# Mutating a minibinder against a Lentzea DUF4352 protein

The target is a DUF4352 domain-containing protein from Lentzea, possibly just one domain of it.

Target sequence: MGYSAEVTLNSVTTATKGGPPIDIKPESGTFVILEITYVGKKGKYPVNPMYWHLITPDGKDIDQIKGNAMLASPADDLEAGDVEAGKTLKGRVALDAKLDPGTKIVVTDVLDKPIGEWVL

Starting binder: MKKIKKITIERSPDGREVIVRIDLEENEDVSDDIKELIKYLKKKFWKYFNRDSEVYVEFGDDYILIKVRVGRRFAQFAIRLFKLAIKYLLE

Predicted starting complex, target first:
Amino acid sequence: MGYSAEVTLNSVTTATKGGPPIDIKPESGTFVILEITYVGKKGKYPVNPMYWHLITPDGKDIDQIKGNAMLASPADDLEAGDVEAGKTLKGRVALDAKLDPGTKIVVTDVLDKPIGEWVL
Amino acid sequence: MKKIKKITIERSPDGREVIVRIDLEENEDVSDDIKELIKYLKKKFWKYFNRDSEVYVEFGDDYILIKVRVGRRFAQFAIRLFKLAIKYLLE
């Protein structure tokens, strides 16, 4: 493909409620908040909060469709788009999940191919 | 305060669109809650699809139709978003 980027998971934190306007509570009891940086290297690299997954220690795959994640509205909420070569894009993704030891965070490309993995 | 008869969510026959129909009591003005729902949905669909998704709204005499084209892959996502937004902004 004619695009590439470096993806960094800067931090993983938790919250017990979402941001405005709804301040929604997570169904699991916890929103896991991913702080993410993309640095574009070649072309226009596709970015979407739907590409971010939490894999539980027992193998359950949790993304934005699960629970109340889509309404969580964290600060600097990551939006779909592209990061161009030489540009940096930072943002947050909220997932409705518990944060247990051995949890993995996975990011995919547009074809659901894993391109990054972090074991927490 | 809300004069809503029924809300339905369904997919188009080709599976590429998600359609919400809000049936209203006859002669009702569009409530502020429904206006807020439409505004919220446009913002959320922009978040996930940018310029590739358009929230289409049709106002009839006794109904409101909210439609989004997201393709077959993301229809489940759009349905979930509609259900959540309706639950927390209208119910």
């Amino acid at each position: 493909m004619g695009y590439s980027a470096e993806v960094t998971l800067n931090s993983v934190t938790t919250a017990t409620k979402g941001g405005p306007p709804i301040d929604i509570k997570p169904e699991s009891g916890t929103f896991v908040i991913l702080e993410i940086t993309y640095v574009g290297k070649k072309g226009k690299y596709p970015v979407n909060p739907m590409y971010w997954h939490l894999i539980t220690p027992d193998g359950k795959d949790i993304d934005q469709i699960k629970g109340n994640a889509m309404l969580a509205s964290p600060a600097d909420d990551l939006e779909a788009g592209d990061v161009e070569a030489g540009k940096t894009l930072k943002g947050r993704v909220a997932l409705d999940a518990k944060l247990d030891p051995g949890t993995k965070i996975v990011v995919t490309d547009v074809l659901d191919k894993p391109i990054g993995e972090w074991v927490l | 305060m809300k004069k809503i008869k029924k809300i339905t969510i369904e997919r188009s026959p080709d599976g590429r669109e998600v359609i919400v129909r809000i049936d209203l009591e006859e002669n009702e003005d569009v409530s502020d809650d429904i206006k807020e729902l439409i505004k919220y949905l446009k913002k959320k669909f922009w978040k996930y699809f940018n310029r590739d998704s358009e929230v289409y709204v049709e106002f009839g005499d006794d109904y409101i139709l909210i439609k989004v084209r997201v393709g077959r892959r993301f229809a489940q996502f759009a349905i979930r978003l509609f259900k959540l937004a309706i639950k927390y902004l209208l119910e």

The structures here are computed, as are the binding verdicts drawn from them; nothing is measured.

## Step 1: K44F+F74Y

The starting binder is our first reference. Its K44, on helix 1, hydrogen-bonds to target S73 and the M70 backbone, while F74, on helix 2, rests on target M50.

The predicted outcome is essentially no change in affinity. F44 trades those hydrogen bonds for packing against target L71, and Y74 stays on M50. Gains and losses may cancel, and the reference stays.

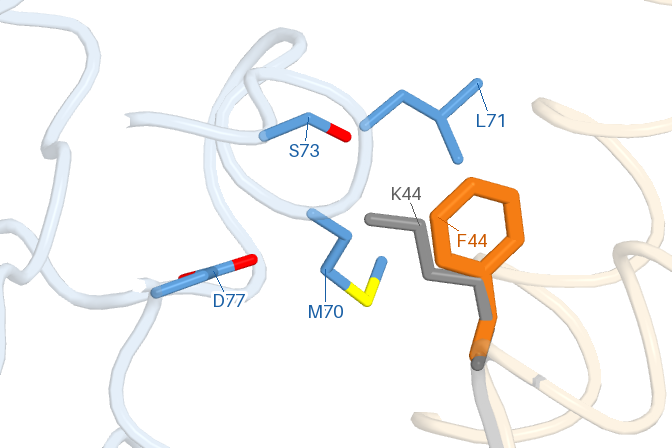
K44F near target M70, L71, S73 and D77, with the old side chain gray, the new one orange and target residues blue. Dashes in these pictures mark polar contacts in a single prediction; only those that persist from model to model count as bonds in the text.

## Step 2: F74Y+L84M

Both positions lie on helix 2, where F74 touches target M50 and L84 touches target L71.

The pair is predicted to be neutral for binding. Y74 again holds M50, while the flexible M84 keeps L71 and also reaches target N68. That extra contact brings no evident benefit, and neither mutation is kept.

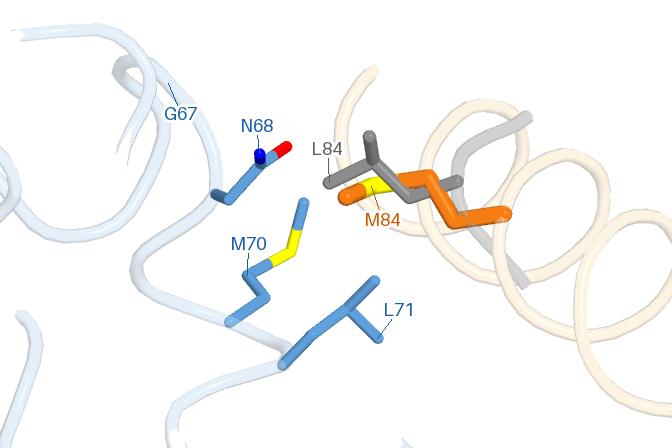
L84M with target G67, N68, M70 and L71.

## Step 3: N50L+F74Y

Binder N50 sits in a loop and only grazes target A80. Binder F74 lies against target M50.

With both mutations applied, modelled binding stays flat, so the reference stands. L50 settles against A80, and Y74 remains on M50. Having appeared in three neutral pairs, the added hydroxyl at 74 looks tolerated but unhelpful.

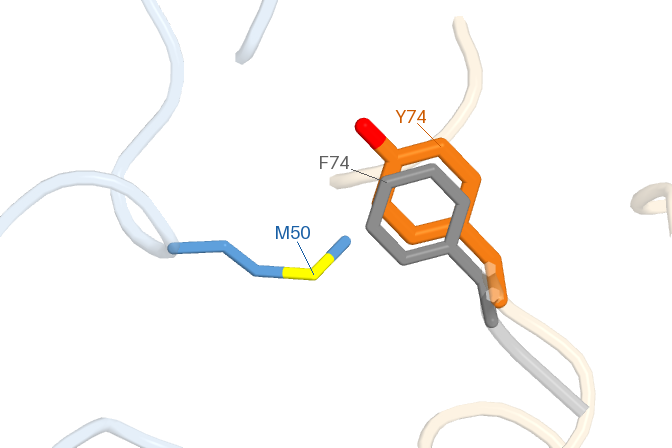
F74Y beside target M50.

## Step 4: Y40N+Q76V

On helix 1, Y40 covers a hydrophobic patch made of target P21, I22 and L71. Q76, on helix 2, just brushes target I65.

What this produces is much weaker predicted binding, with no reliable placement on the target. A small, polar asparagine would cover the patch poorly, but valine's low helix propensity could also contribute. Both are dropped.

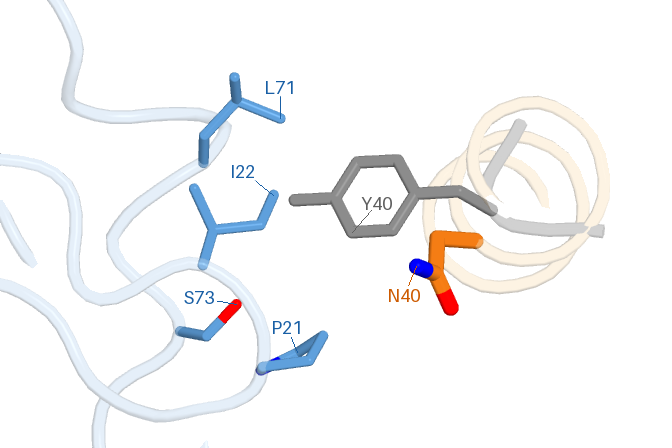
Y40N with target P21, I22, L71 and S73.

## Step 5: Y48N+R73K

Binder Y48, on helix 1, nestles among target P49, M50, Q64 and M70, hydrogen-bonding to Q64 and, through its backbone, to target N48. On helix 2, R73 makes a salt bridge with target D112 and a hydrogen bond to the V110 backbone.

By the model's reckoning, this variant binds far more weakly than the reference, and it is discarded. No trustworthy complex emerges. Lysine preserves the charge at 73, so the missing ring at 48 is the likelier cause, though it is not tested alone.

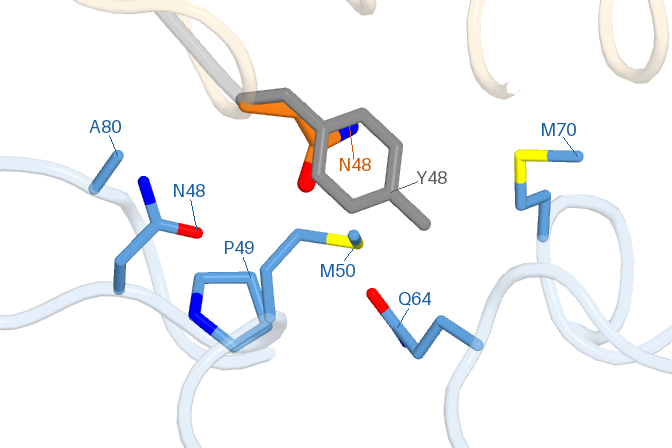
Y48N among target N48, P49, M50, Q64, M70 and A80.

## Step 6: Y88F+L89N

Near the end of helix 2, Y88 lies across target I22, I24 and L71, and L89 also touches I22.

The predicted verdict is a probable impairment, so the reference holds. F88 contacts target I24, N68 and L71, while N89 makes no lasting contact. Neither now covers I22, and binder K44 loses its hydrogen bond to the target M70 backbone. Either mutation could be responsible.

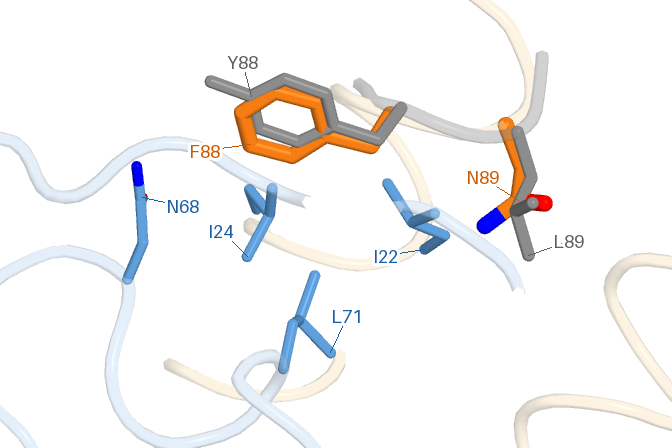
Y88F+L89N with target I22, I24, N68 and L71.

## Step 7: L81N

Binder L81, on helix 2, leans on target M70.

The predicted outcome is a large loss of affinity, and L81 stays. The variant has no convincing bound arrangement. Asparagine probably puts a polar amide where the methionine needs a hydrophobic partner, and it is a poorer helix former too.

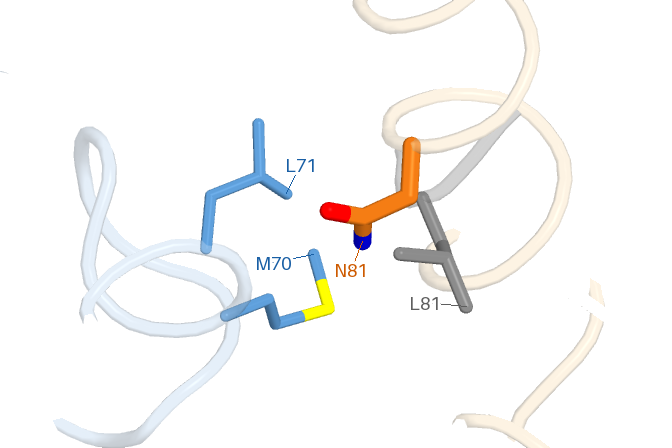
L81N near target M70 and L71, with the variant laid onto the earlier design's pose.

## Step 8: F49V+F77L

Binder F49, on helix 1, touches target M50. F77, on helix 2, spans target M50, Q64, I65 and M70.

This pair is predicted to be strongly unfavorable for binding and is set aside. The model cannot dock it with confidence. Removing two rings around M50 at once may leave too little packing, but their separate effects are unknown.

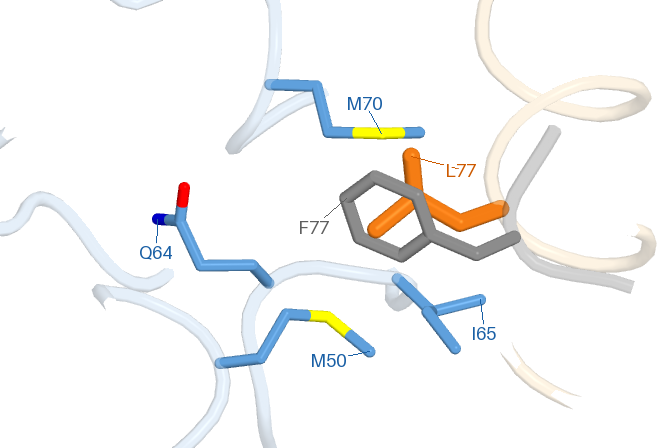
F77L with target M50, Q64, I65 and M70.

## Step 9: F77P

This time F77 changes alone, again putting its contacts with target M50, Q64, I65 and M70 at stake.

With proline there, predicted binding goes up, and F77P becomes the reference. P77 touches only M50 and I65, and binder R73 loses its salt bridge to target D112, so the contacts do not explain the gain. Proline usually disrupts helices, but here it might reshape helix 2 usefully. Evidently 77 does not require an aromatic ring.

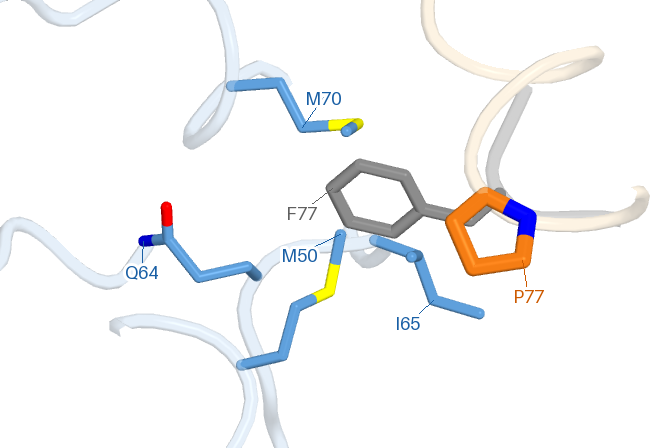
F77P with target M50, Q64, I65 and M70.

## Step 10: F49W+L84M

In the new reference, binder F49 only skims target M50 and A80, while L84 still meets target L71.

The result is far weaker computed binding, without a dependable pose, and neither mutation is kept. L84M was part of a neutral pair in step 2, so suspicion falls on the bulky tryptophan, although the background has since changed.

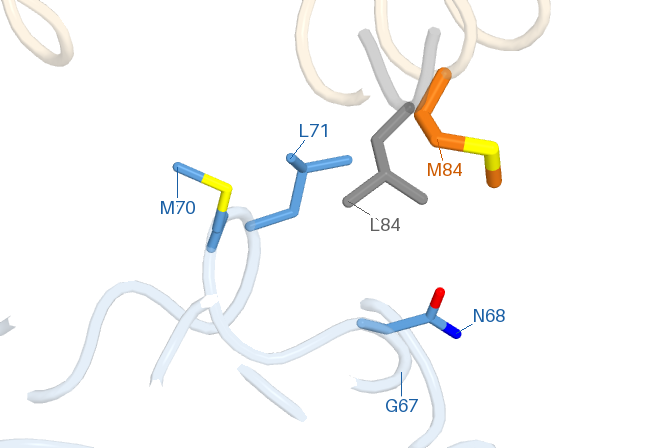
L84M near target G67, N68, M70 and L71, with the variant laid onto the earlier design's pose.

## Step 11: Y88L

The ring of binder Y88 covers target I22, I24 and L71.

The model rates Y88L a much weaker binder than the reference and finds no clear position for it. Leucine is hydrophobic but shorter and branched, and it probably cannot stand in for a broad, flat ring. The tyrosine stays.

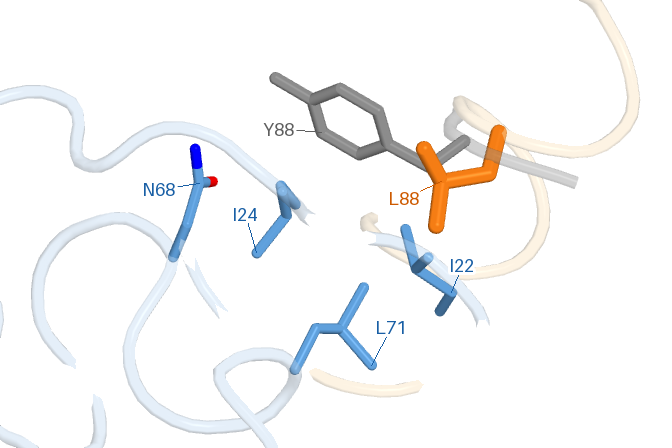
Y88L with target I22, I24, N68 and L71.

## Step 12: Y40I+L81F

Binder Y40 sits over target P21, I22 and L71, and binder L81 contacts target M70.

The prediction is a severe impairment, with the binding mode left uncertain, so both are dropped. The replacements are hydrophobic, which points to shape: isoleucine branches close to the backbone, and phenylalanine needs more room than leucine. This step cannot separate the two.

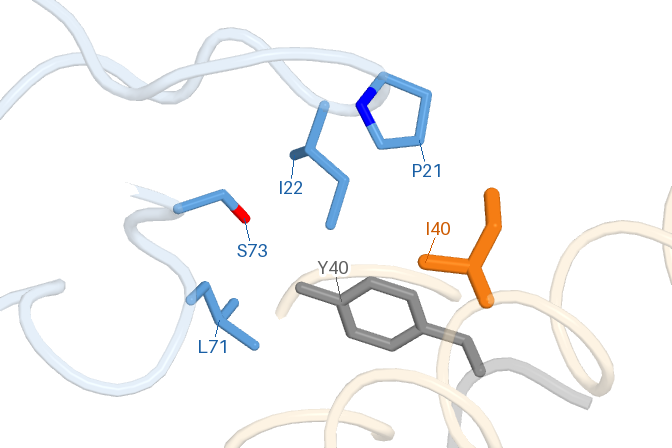
Y40I with target P21, I22, L71 and S73.

## Step 13: Y88M

Methionine now replaces binder Y88 and its contacts with target I22, I24 and L71.

The predicted outcome is a steep loss of affinity, again without a credible complex, and Y88 remains. A longer, more flexible chain fails as leucine did, suggesting that hydrophobicity alone is insufficient here.

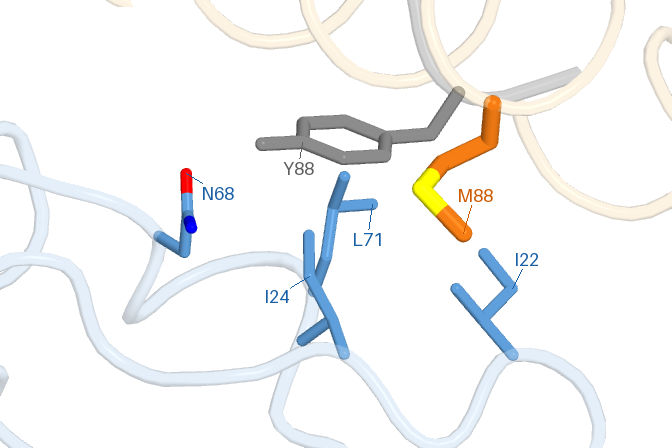
Y88M with target I22, I24, N68 and L71.

## Step 14: Y40L+R80H

Binder Y40 contacts target P21, I22 and L71. On helix 2, R80 lies against target I65 and M70 and hydrogen-bonds to the backbones of I65 and G67.

The pair is predicted to be favorable for binding, and both mutations join F77P in the reference. L40 touches only I22, while H80 retains the arginine's contacts. Binder W46 gains a hydrogen bond to target E79, and binder L89 leaves I22. Histidine may do the same job with less flexibility to lose, but neither mutation can take sole credit.

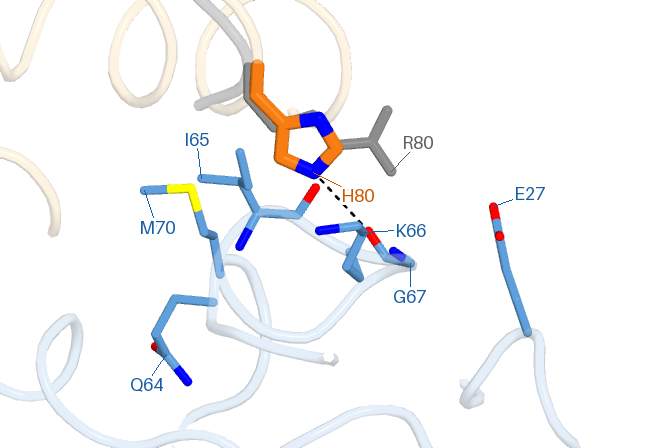
R80H with target E27, Q64, I65, K66, G67 and M70.

## Step 15: L40V+K44I

Binder L40 touches target I22. K44 now packs along target M70 and L71, hydrogen-bonding to S73 and the backbones of M70 and A72.

With these two mutations, modelled binding goes down sharply, and the reference is unchanged. V40 hardly reaches target P21, and I44 keeps only L71. The lost hydrogen bonds may matter, though K44F gave up such bonds in a neutral pair. Valine's short reach, or two beta-branched residues in one helix, could also be to blame.

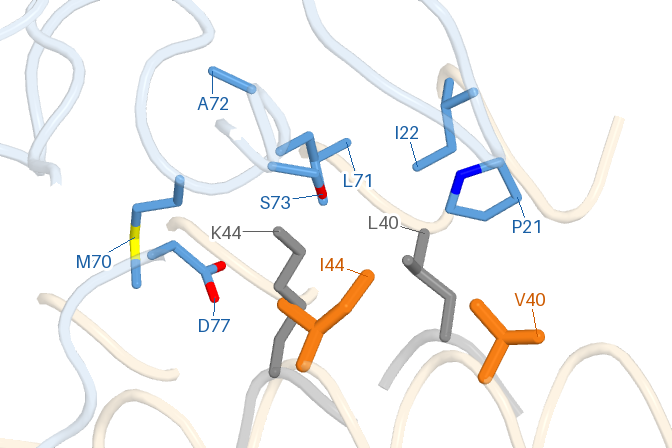
L40V+K44I with target P21, I22, M70, L71, A72, S73 and D77.

## Step 16: W46Y+L84I

Binder W46, on helix 1, hydrogen-bonds to target E79, and L84 now touches target N68 and L71.

What this yields is essentially unaltered predicted binding, so neither is adopted. Y46 scarcely meets E79, while I84 keeps both of the leucine's partners. Binder K44 adds a salt bridge to target D77 and binder L81 reaches L71, perhaps offsetting the lost hydrogen bond.

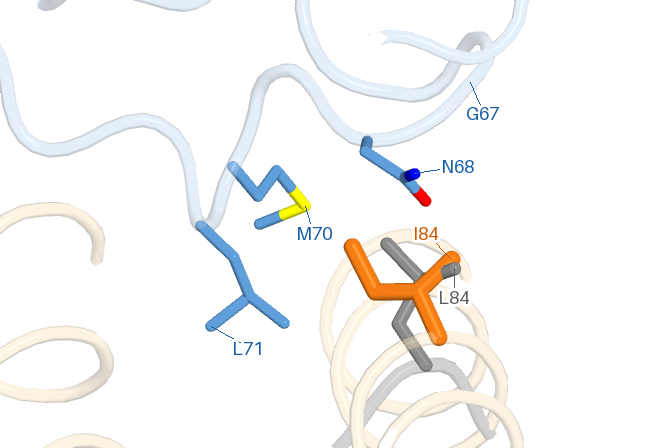
L84I with target G67, N68, M70 and L71.

## Step 17: N50K+L84I

In its loop, binder N50 hydrogen-bonds to the target A80 backbone. Binder L84 sits against target N68 and L71.

By the model's reckoning, this variant binds more strongly, and it becomes the reference. K50 keeps the hydrogen bond, packs against A80 and adds a salt bridge with target E79. I84 and most surrounding contacts look as they did in step 16. That makes the lysine, beside an acidic target loop, the likelier contributor, although W46Y could have masked a benefit from L84I earlier.

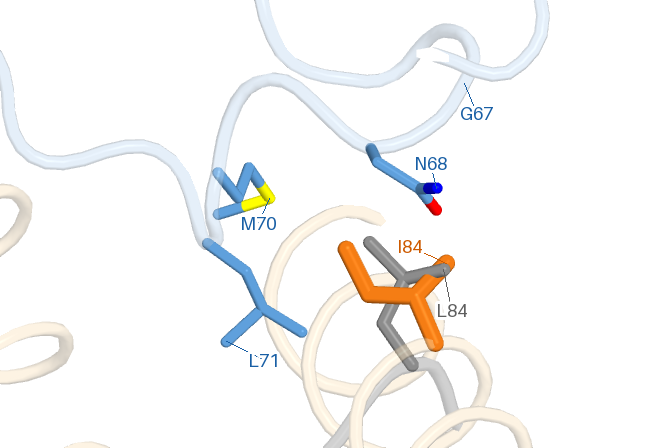
L84I beside target G67, N68, M70 and L71.

## Step 18: L81F

Binder L81 now contacts both M70 and L71 on the target.

Here the model predicts a major impairment, and leucine stays. F81 touches the same two residues, but binder K44 loses its packing against them and its hydrogen bond to the target A72 backbone, turning toward target I22. The larger ring probably crowds the lysine out. L81F alone could therefore account for step 12.

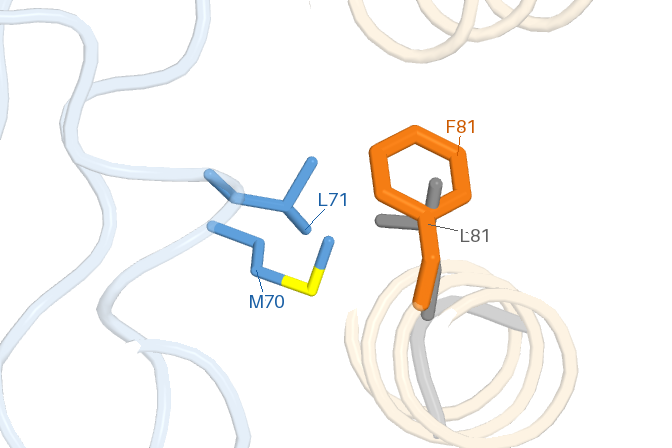
L81F with target M70 and L71.

## Step 19: I79Q+L81F

Binder I79, on helix 2, has no consistent target contact, while L81 rests on target M70 and L71.

The predicted outcome is a large loss of affinity, and both mutations are dropped. Q79 also stays off the target, and with F81 present, binder K44 loses the same contacts as before. The glutamine does not appear to relieve the crowding.

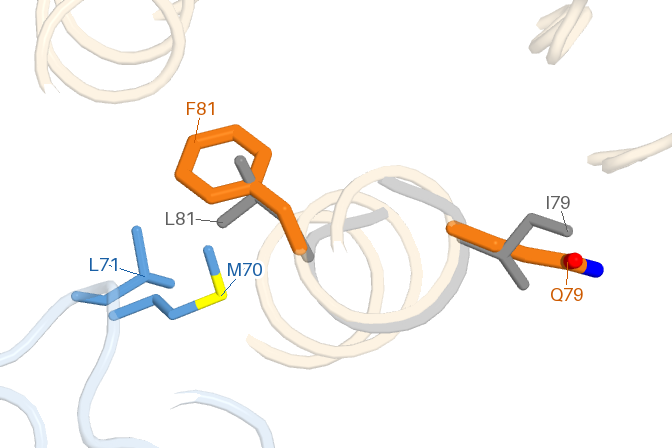
I79Q+L81F with target M70 and L71.

## What the target wants

The best design comes from step 17 and carries Y40L+N50K+F77P+R80H+L84I. It is predicted to bind far better than the start, with a confidently modelled interface.

Final binder: MKKIKKITIERSPDGREVIVRIDLEENEDVSDDIKELIKLLKKKFWKYFKRDSEVYVEFGDDYILIKVRVGRRFAQPAIHLFKIAIKYLLE

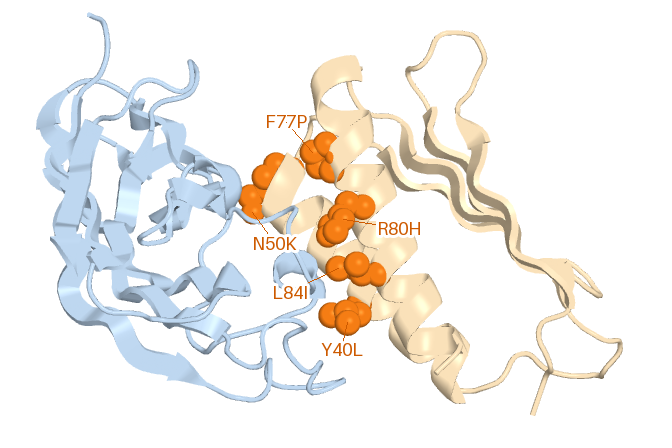
The final complex, with the target pale blue, the binder pale orange and side chains that differ from the start shown as orange spheres.

The predictions favor closely fitted packing around target M50, I65, M70 and L71. Binder Y48 fills the site beside M50 while hydrogen-bonding to Q64, and P77 beats phenylalanine. Position 81 wants leucine, with both polar asparagine and bulky phenylalanine faring much worse. Position 84 appears to accept leucine, isoleucine or methionine.

Over target P21, I22 and I24, the predictions favor tyrosine at binder 88 and accommodate leucine at 40. Around the edges, they favor polar partners: binder K44 and K47 for target D77, K50 for E79, K87 for E27, and H80 for the G67 backbone. K47 and K87 are never varied, so their value is inferred from contacts alone.

The clearest things to avoid are leucine or methionine at 88 and asparagine or phenylalanine at 81. Asparagine at 40 or 48, beta-branched residues at 40 or 44, and valine or tryptophan at 49 also look risky, though they appear only in paired mutations.